How does a small protein hold on to a helical surface where aromatic rings lie among charged side chains? It has to cover the greasy parts, leave the charges with water or a partner, and match the contours of the site. That is the problem for this 71-residue minibinder, whose target is a bacterial four helix bundle protein.

Target sequence: MAKIERFEDLEVWQTSMKLCADIYKITNSELFSKDFGLKDQIRRSAVSVPSNISEGYERDSKRQFMYFLVIAKGSCGELRTQLKIARELNYIEEFVFSEINNQCVSTSKQLKGFINYLSTYKDKK

Starting binder: SPVFDVTDDMTLDDVVEHLRQIAEQIAEQEGGMSMAEGITTARAIVQGAIFMQDPHADTMRRAIDELERQQ

This is the structural model for those sequences.
Amino acid sequence: MAKIERFEDLEVWQTSMKLCADIYKITNSELFSKDFGLKDQIRRSAVSVPSNISEGYERDSKRQFMYFLVIAKGSCGELRTQLKIARELNYIEEFVFSEINNQCVSTSKQLKGFINYLSTYKDKK
Amino acid sequence: SPVFDVTDDMTLDDVVEHLRQIAEQIAEQEGGMSMAEGITTARAIVQGAIFMQDPHADTMRRAIDELERQQ
């Protein structure tokens, strides 16, 4: 039987951690790394996603968890915008942009699904 | 928005079909989203059920695993 006993067990947290790692890798590229402003902003947005998932989890209430999951989803939107900016500036190749953008979309959809379940949950005890 | 509810009288196959329909609805909502992306969102719904300790959570997990296998 699958169990969620800690935030590391959440698939959305795991996905968002991989996304963070990928953002740090691409922002070390030759062109991207020289734009200190965008590099700093996009890294903050990327870290915010799993950080808010973890914080919501540790609050030990459904309502607080949902609140922080919504914030995490908002950070996904910021991240996608910053990726699109980086693509327009040719800091990353189209193939790389497409792959990481898909990860952002997937993370955002996972957050939406999780939030939807929590928002409609009826106590069945 | 899709409502996912599993009842005591649903078989594993019933839950698989229910999840498939939800994944299809999700895939259609934003126009052009793939079935694979719909399933990813449906799996997150199942993770919510596991988190809330829904009495049908294990059946839901088995059903989403089977749905993914069928794709």
């Amino acid at each position: 039987m699958a169990k969620i006993e800690r935030f590391e067990d959440l698939e959305v947290w795991q996905t968002s951690m991989k996304l963070c790692a990928d953002i740090y890798k691409i922002t070390n590229s030759e062109l991207f790394s020289k734009d200190f402003g965008l590099k700093d902003q996009i890294r903050r947005s990327a870290v915010s996603v799993p950080s808010n998932i973890s914080e919501g989890y540790e609050r030990d209430s459904k309502r607080q968890f949902m609140y922080f999951l919504v914030i995490a989803k908002g950070s996904c939107g910021e991240l996608r915008t910053q990726l699109k900016i980086a693509r327009e500036l040719n800091y990353i190749e189209e193939f790389v942009f497409s792959e990481i953008n898909n990860q952002c979309v997937s993370t955002s959809k996972q957050l939406k699904g999780f939030i939807n379940y929590l928002s409609t949950y009826k106590d069945k005890k | 928005s899709p409502v996912f509810d599993v009842t005591d009288d649903m078989t594993l196959d019933d839950v698989v079909e229910h999840l498939r329909q939800i994944a299809e609805q999700i895939a259609e909502q934003e126009g052009g989203m793939s079935m694979a992306e719909g399933i990813t969102t449906a799996r997150a719904i199942v993770q919510g059920a596991i988190f809330m300790q829904d009495p049908h959570a294990d059946t839901m997990r088995r059903a989403i695993d089977e749905l993914e296998r069928q794709q």

Nothing here rests on a binding measurement, since every structure and outcome is a prediction. Each design makes edits to the template, meaning the best binder so far, and is compared with it.

Q: Binder Gly48, in helix 2, only grazes target Phe114 and Tyr117. What does G48W do?

A: It is predicted to impair binding, and the template keeps glycine. The design cannot be placed reliably on the target, so there are no new contacts to read. The indole may need more room than the site offers.

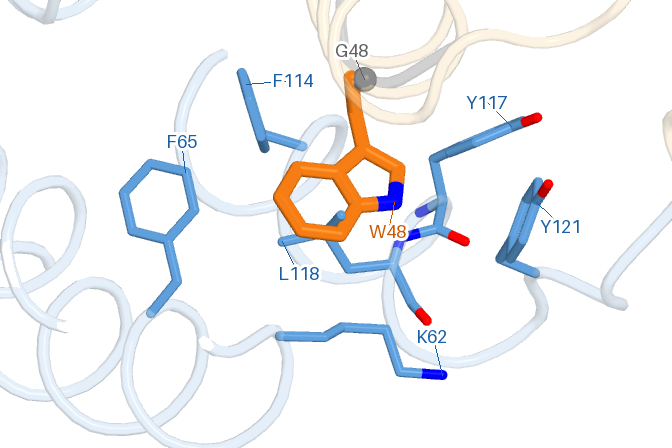
G48W is laid onto the template's pose, with the old residue gray, the new one orange, and target residues including Phe114 and Tyr117 blue. In every panel, a dashed line is a polar contact in that particular model; the text counts only contacts that most of the models share.

Q: Binder Asp54, in a loop, hydrogen-bonds to target Tyr117 and forms a salt bridge with target Lys124. How does the longer acid of D54E fare?

A: Predicted binding is reduced, so Asp54 stays. Glutamate keeps both polar links and lies against target Tyr117 and Tyr121, but neither it nor binder Pro55 now nestles against Lys124. That loss may matter, though the contacts give no clear explanation.

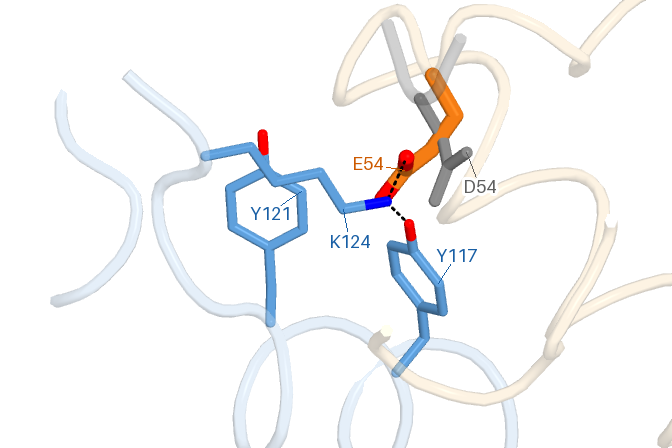
D54E is shown with target Tyr117, Tyr121 and Lys124.

Q: Binder Phe51, in helix 2, sits among target Ile4, Tyr57, Phe65, Phe114 and Leu118. What follows when F51Y adds a hydroxyl?

A: The predicted effect is positive, and Tyr51 enters the template. The ring keeps all those neighbours except Ile4. No new hydrogen bond appears, so the contacts leave the gain unexplained.

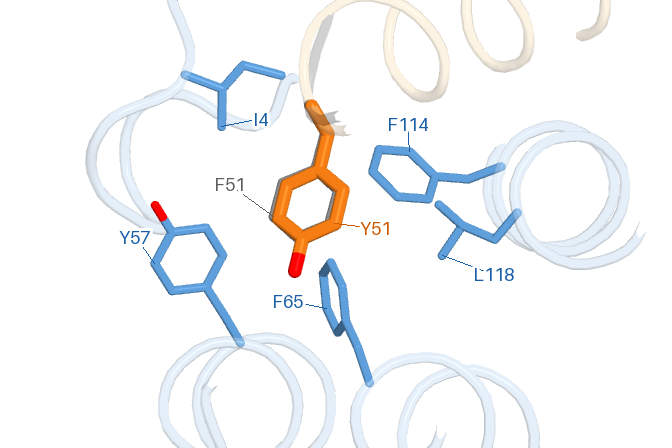
F51Y is shown among target Ile4, Tyr57, Phe65, Phe114 and Leu118.

Q: In binder helix 2, Ala49 touches target Tyr117, while Ile50 rests on target Ala2, Lys3 and Ile4. What do A49M and I50V do together?

A: They are predicted to impair binding greatly, and neither is kept. Met49 still meets Tyr117, and Val50 touches target Met1 and Ile4. Other contacts vanish, including a salt bridge from binder Glu30 to target Lys109. This suggests a shifted fit, for which either edit could be responsible.

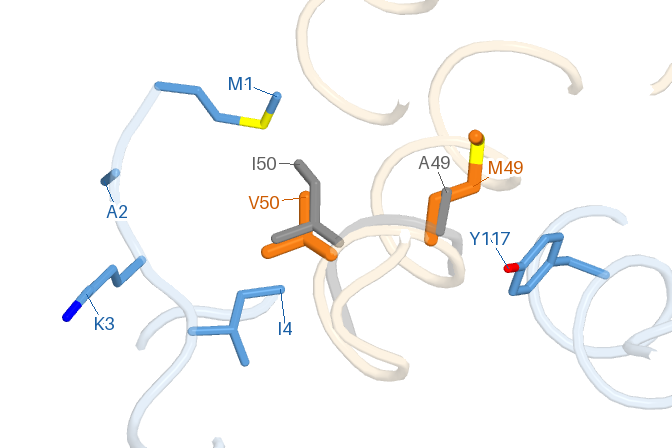
A49M and I50V appear with target Met1, Ala2, Lys3, Ile4 and Tyr117.

Q: Binder Ala44, in helix 2, lies against target Gln110. What happens when A44G removes its methyl group?

A: Predicted binding is greatly improved, and this design becomes the template. Gly44 makes a backbone-to-backbone hydrogen bond with target Phe114. Binder Thr40 moves from target Gln110 to Ser106 and Lys109, and binder Gln47 switches its hydrogen bond from the backbone of target Glu11 to that of Val12. Glycine usually costs a helix some stability, but a closer approach probably repays that here.

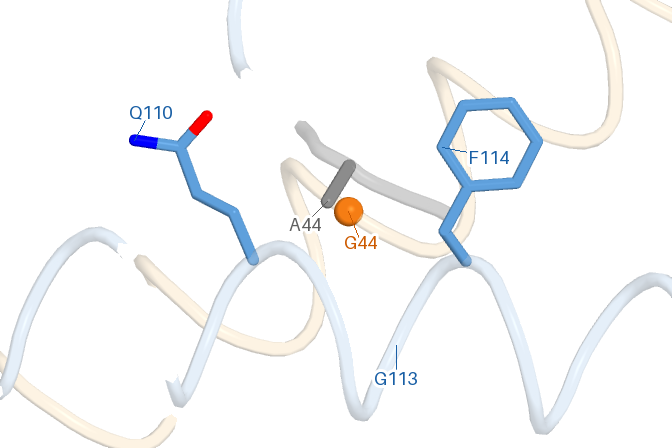
A44G is shown beside target Gln110, Gly113 and Phe114.

Q: Binder Tyr51 is surrounded by target Tyr57, Phe65, Phe114 and Leu118. What comes of Y51S, which offers a hydroxyl without a ring?

A: The predicted effect is strongly negative, so Tyr51 remains. Serine reaches only Phe114, and probably leaves this hydrophobic pocket largely unfilled.

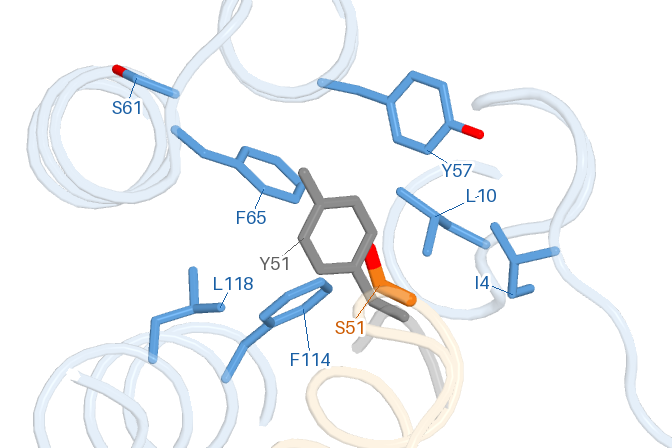
Y51S is shown with target residues including Tyr57, Phe65, Phe114 and Leu118.

Q: Binder Met33, in a loop, touches target Lys109, and binder Ile45, in helix 2, meets target Gly113 and Tyr117. How does a design with M33D and I45M compare?

A: It is predicted to improve binding, and both edits join the template. Asp33 forms a salt bridge with Lys109, Met45 touches only Gly113, and binder Gln47 regains its hydrogen bond to the backbone of target Glu11. Charge pairing and an unbranched helical residue are both plausible benefits, but their shares cannot be separated.

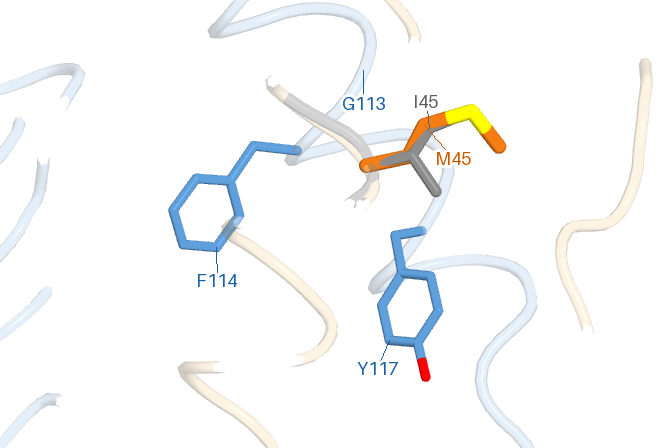
I45M is shown with target Gly113, Phe114 and Tyr117.

Q: Binder Gly48 now lightly brushes target Phe114, Tyr117 and Leu118. What does the branched hydrocarbon of G48I do there?

A: Predicted binding is sharply reduced, and the edit is dropped. Ile48 contacts those residues and target Phe65, but binder Gly44 loses its backbone bond to Phe114, and binder Gln47 loses hydrogen bonds to target Val12 and Gln110. The side chain seems to wedge the helices apart, so added local contact costs interactions elsewhere.

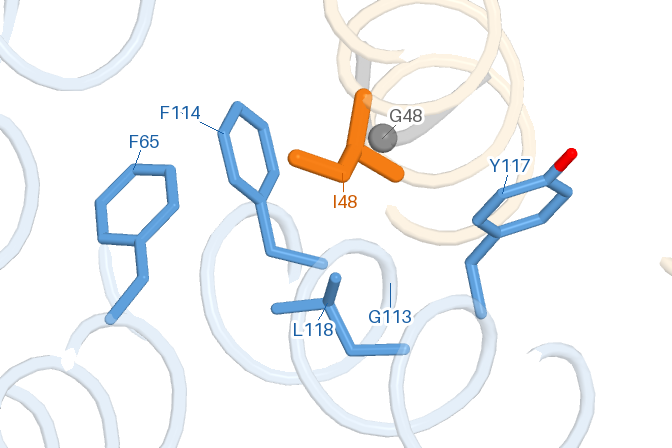
G48I appears with target Phe65, Gly113, Phe114, Tyr117 and Leu118.

Q: Y51M puts a flexible, nonpolar chain where the binder's tyrosine meets target Tyr57, Phe65, Phe114 and Leu118. What is the result?

A: The edit is predicted to impair binding, and the template keeps Tyr51. Methionine retains the aromatic neighbours and reaches target Ile4 but loses Leu118, while binder Met52 parts from target Lys62. A flat, rigid ring probably suits this aromatic pocket better than a flexible chain does.

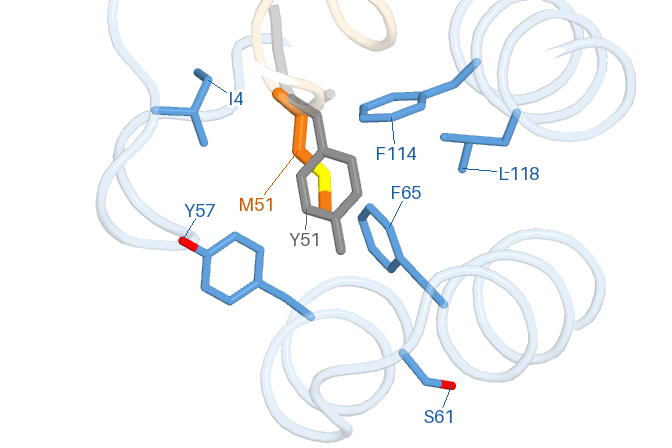
Y51M is shown with target Ile4, Tyr57, Ser61, Phe65, Phe114 and Leu118.

Q: Binder Arg61, in helix 3, leans on target Ala2. What does R61F do by trading a charge for a ring?

A: Predicted binding is essentially unchanged, and Arg61 stays. Phenylalanine touches the same alanine, which suggests that this contact does not depend on charge.

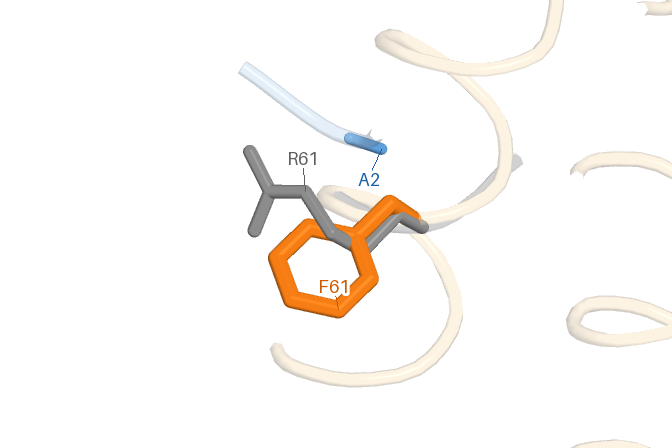
R61F is shown next to target Ala2.

Q: Binder Ile50 lies along Ala2, Lys3 and Ile4 in the target's N-terminal loop. How does I50M fare?

A: The predicted effect is about neutral, so the template keeps Ile50. Methionine holds Ala2 and Ile4 but not Lys3, and binder Asp58 shifts its packing from target Met1 to Ala2. The loop appears to accept either of these similarly sized hydrophobic chains.

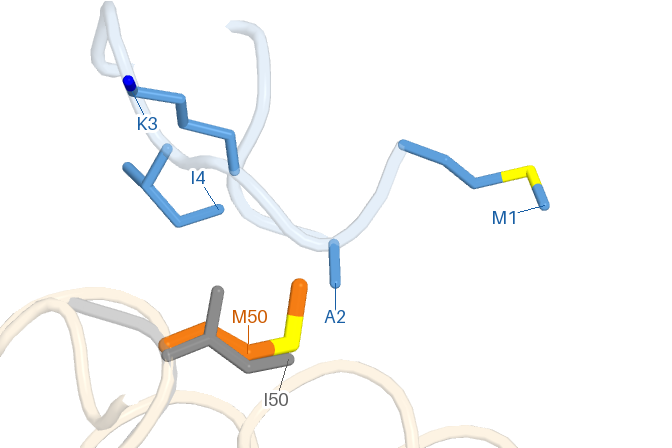
I50M appears with target Met1, Ala2, Lys3 and Ile4.

Q: Binder Asp5, in a loop, forms a salt bridge with target Lys124. What happens when D5N removes the charge?

A: Predicted binding is about the same, and Asp5 is retained. Asparagine hydrogen-bonds to the same lysine. A neutral partner may suffice because binder Asp54 also offers Lys124 a negative charge.

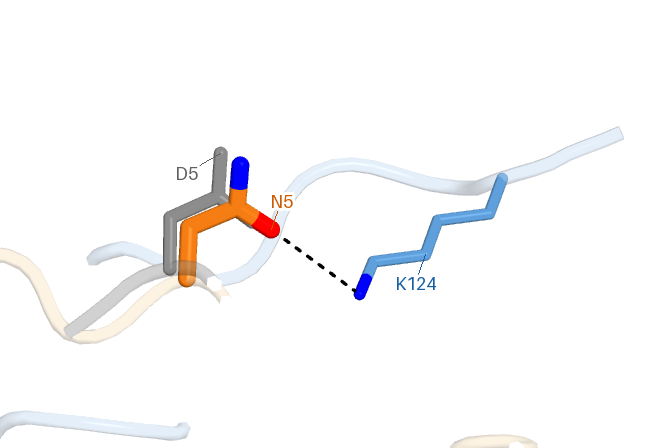
D5N is shown with target Lys124.

Q: Binder Met45 rests against target Gly113. What is the effect of M45P?

A: It is predicted to impair binding severely, and Met45 stays. No dependable bound arrangement emerges for this design. Proline lacks the backbone NH that a helix uses for hydrogen bonding, so it probably distorts helix 2 right beside binder Gly44.

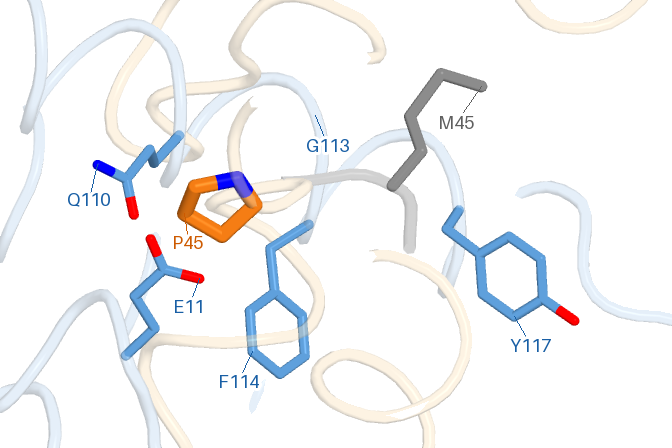
M45P is laid onto the template's pose near target Glu11, Gln110, Gly113, Phe114 and Tyr117.

Q: M45V places a shorter, branched side chain where that same methionine meets target Gly113. How does it compare?

A: The predicted effect is negative, and the template stands. Valine touches target Tyr117 as well as Gly113, as the earlier isoleucine did. Both branch next to the backbone, which helices tend to disfavor, so methionine's advantage may lie in its unbranched shape.

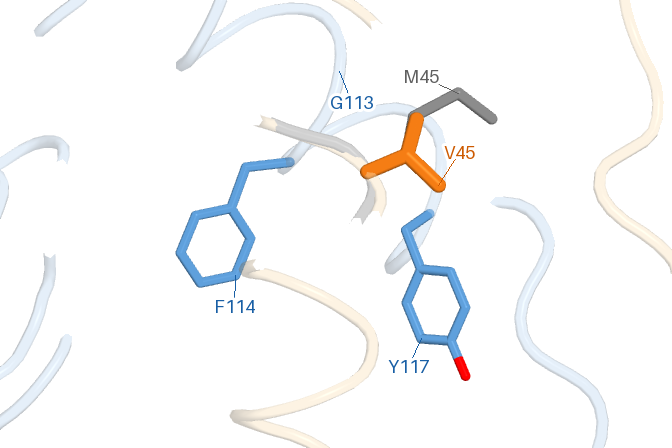
M45V is shown with target Gly113, Phe114 and Tyr117.

Q: In binder helix 2, Thr40 contacts target Ser106 and Lys109, while Thr41 just skims target Lys109 and Gly113. What do T40L and T41E do together?

A: Predicted binding is effectively unchanged, and neither edit is carried forward. Leu40 keeps only Ser106, while Glu41 lies against target Lys112 and hydrogen-bonds to target Asn116. These positions may be tolerant, or a gain and a loss may cancel.

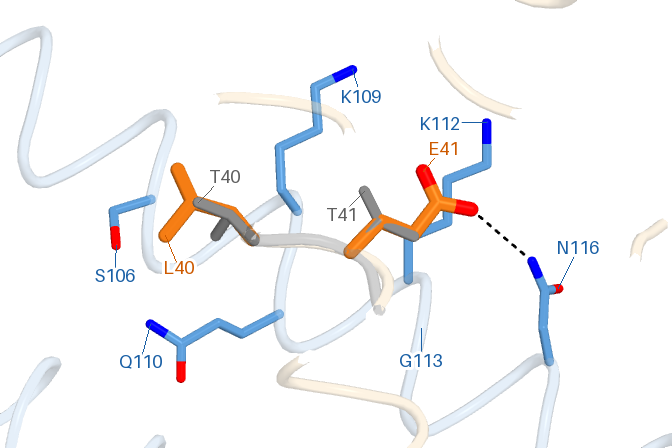
T40L and T41E appear with target residues including Ser106, Lys109, Lys112 and Asn116.

Q: Binder Thr41 has only faint contact with target Lys109 and Gly113. Binder Asp58, in helix 3, touches target Met1 and hydrogen-bonds to the backbone of target Ala2. What comes of pairing T41E with D58E?

A: The predicted effect is roughly neutral, leaving the template as it is. Glu41 again meets target Lys112, and Glu58 reproduces the aspartate's contacts. Binder Glu30 gains a salt bridge to target Lys109, yet there is no net benefit, perhaps because such polar contacts compete with water.

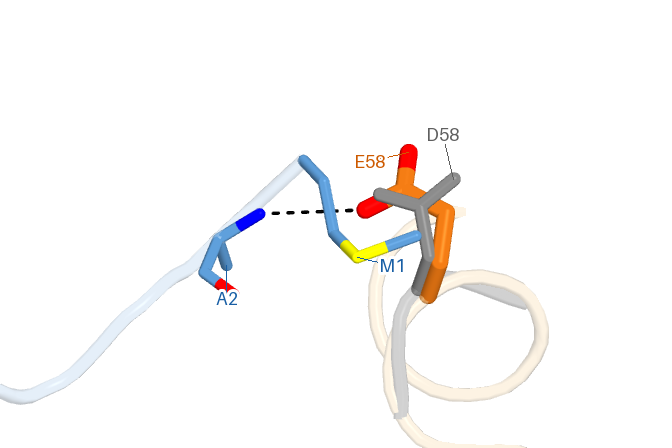
D58E is shown with target Met1 and Ala2.

Q: Binder Gly48 sits just within reach of target Phe114, Tyr117 and Leu118. What does G48W do now that the template carries Asp33, Gly44, Met45 and Tyr51?

A: Predicted binding is greatly reduced, so glycine stays. Tryptophan spreads across target Lys62, Phe65, Phe114, Tyr117, Leu118 and Tyr121. However, binder Gly44 loses its backbone bond to Phe114, binder Tyr51 loses Leu118, and binder Met52 loses Tyr117. As with isoleucine, bulk here seems to push neighbouring residues away from their partners.

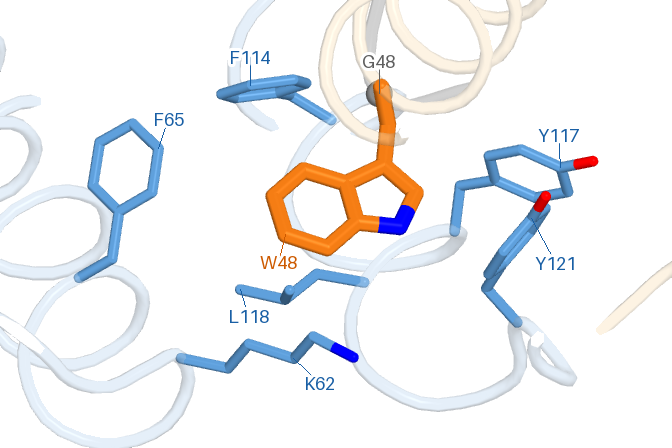
G48W is shown among target Lys62, Phe65, Phe114, Tyr117, Leu118 and Tyr121.

The best design overall carries M33D, A44G, I45M and F51Y. Its predicted binding is greatly improved over the start, and its interface is modelled with confidence.

Final binder: SPVFDVTDDMTLDDVVEHLRQIAEQIAEQEGGDSMAEGITTARGMVQGAIYMQDPHADTMRRAIDELERQQ

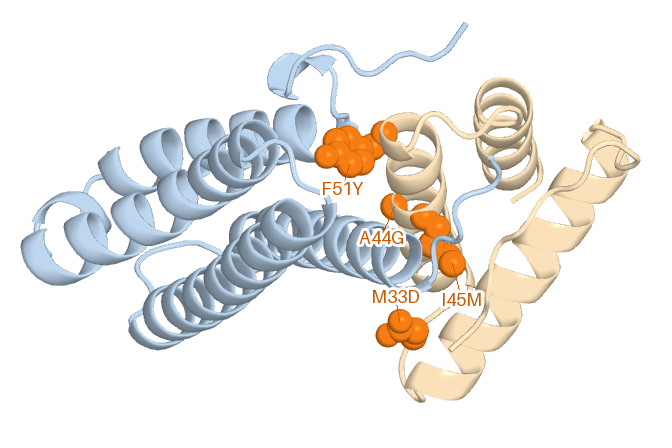
The final complex is shown with the target pale blue, the binder pale orange, and the side chains that differ from the start as orange spheres.

Against this target, the predictions favor a binder helix that can lie very close to the surface. That means glycine at binder position 44, by the backbone of target Phe114, and at position 48, where isoleucine and tryptophan both fare poorly. Binder position 51 is best served by an aromatic ring, preferably tyrosine, among target Tyr57, Phe65, Phe114 and Leu118. At binder position 45, over target Gly113, methionine is preferred to valine. Binder Gln47 and Met52 also make extensive modelled contacts, although no edit tests them.

Around this core, the favored binder offers acids to the target's lysines: Asp54, in preference to glutamate, for Lys124, and Asp33, tested only together with Met45, for Lys109. Binder positions 5 and 61 tolerate the replacements tried, and position 50 accepts isoleucine or methionine. The predictions argue against bulk at binder position 48, loss of the ring at 51, proline at 45, and the pairing of A49M with I50V.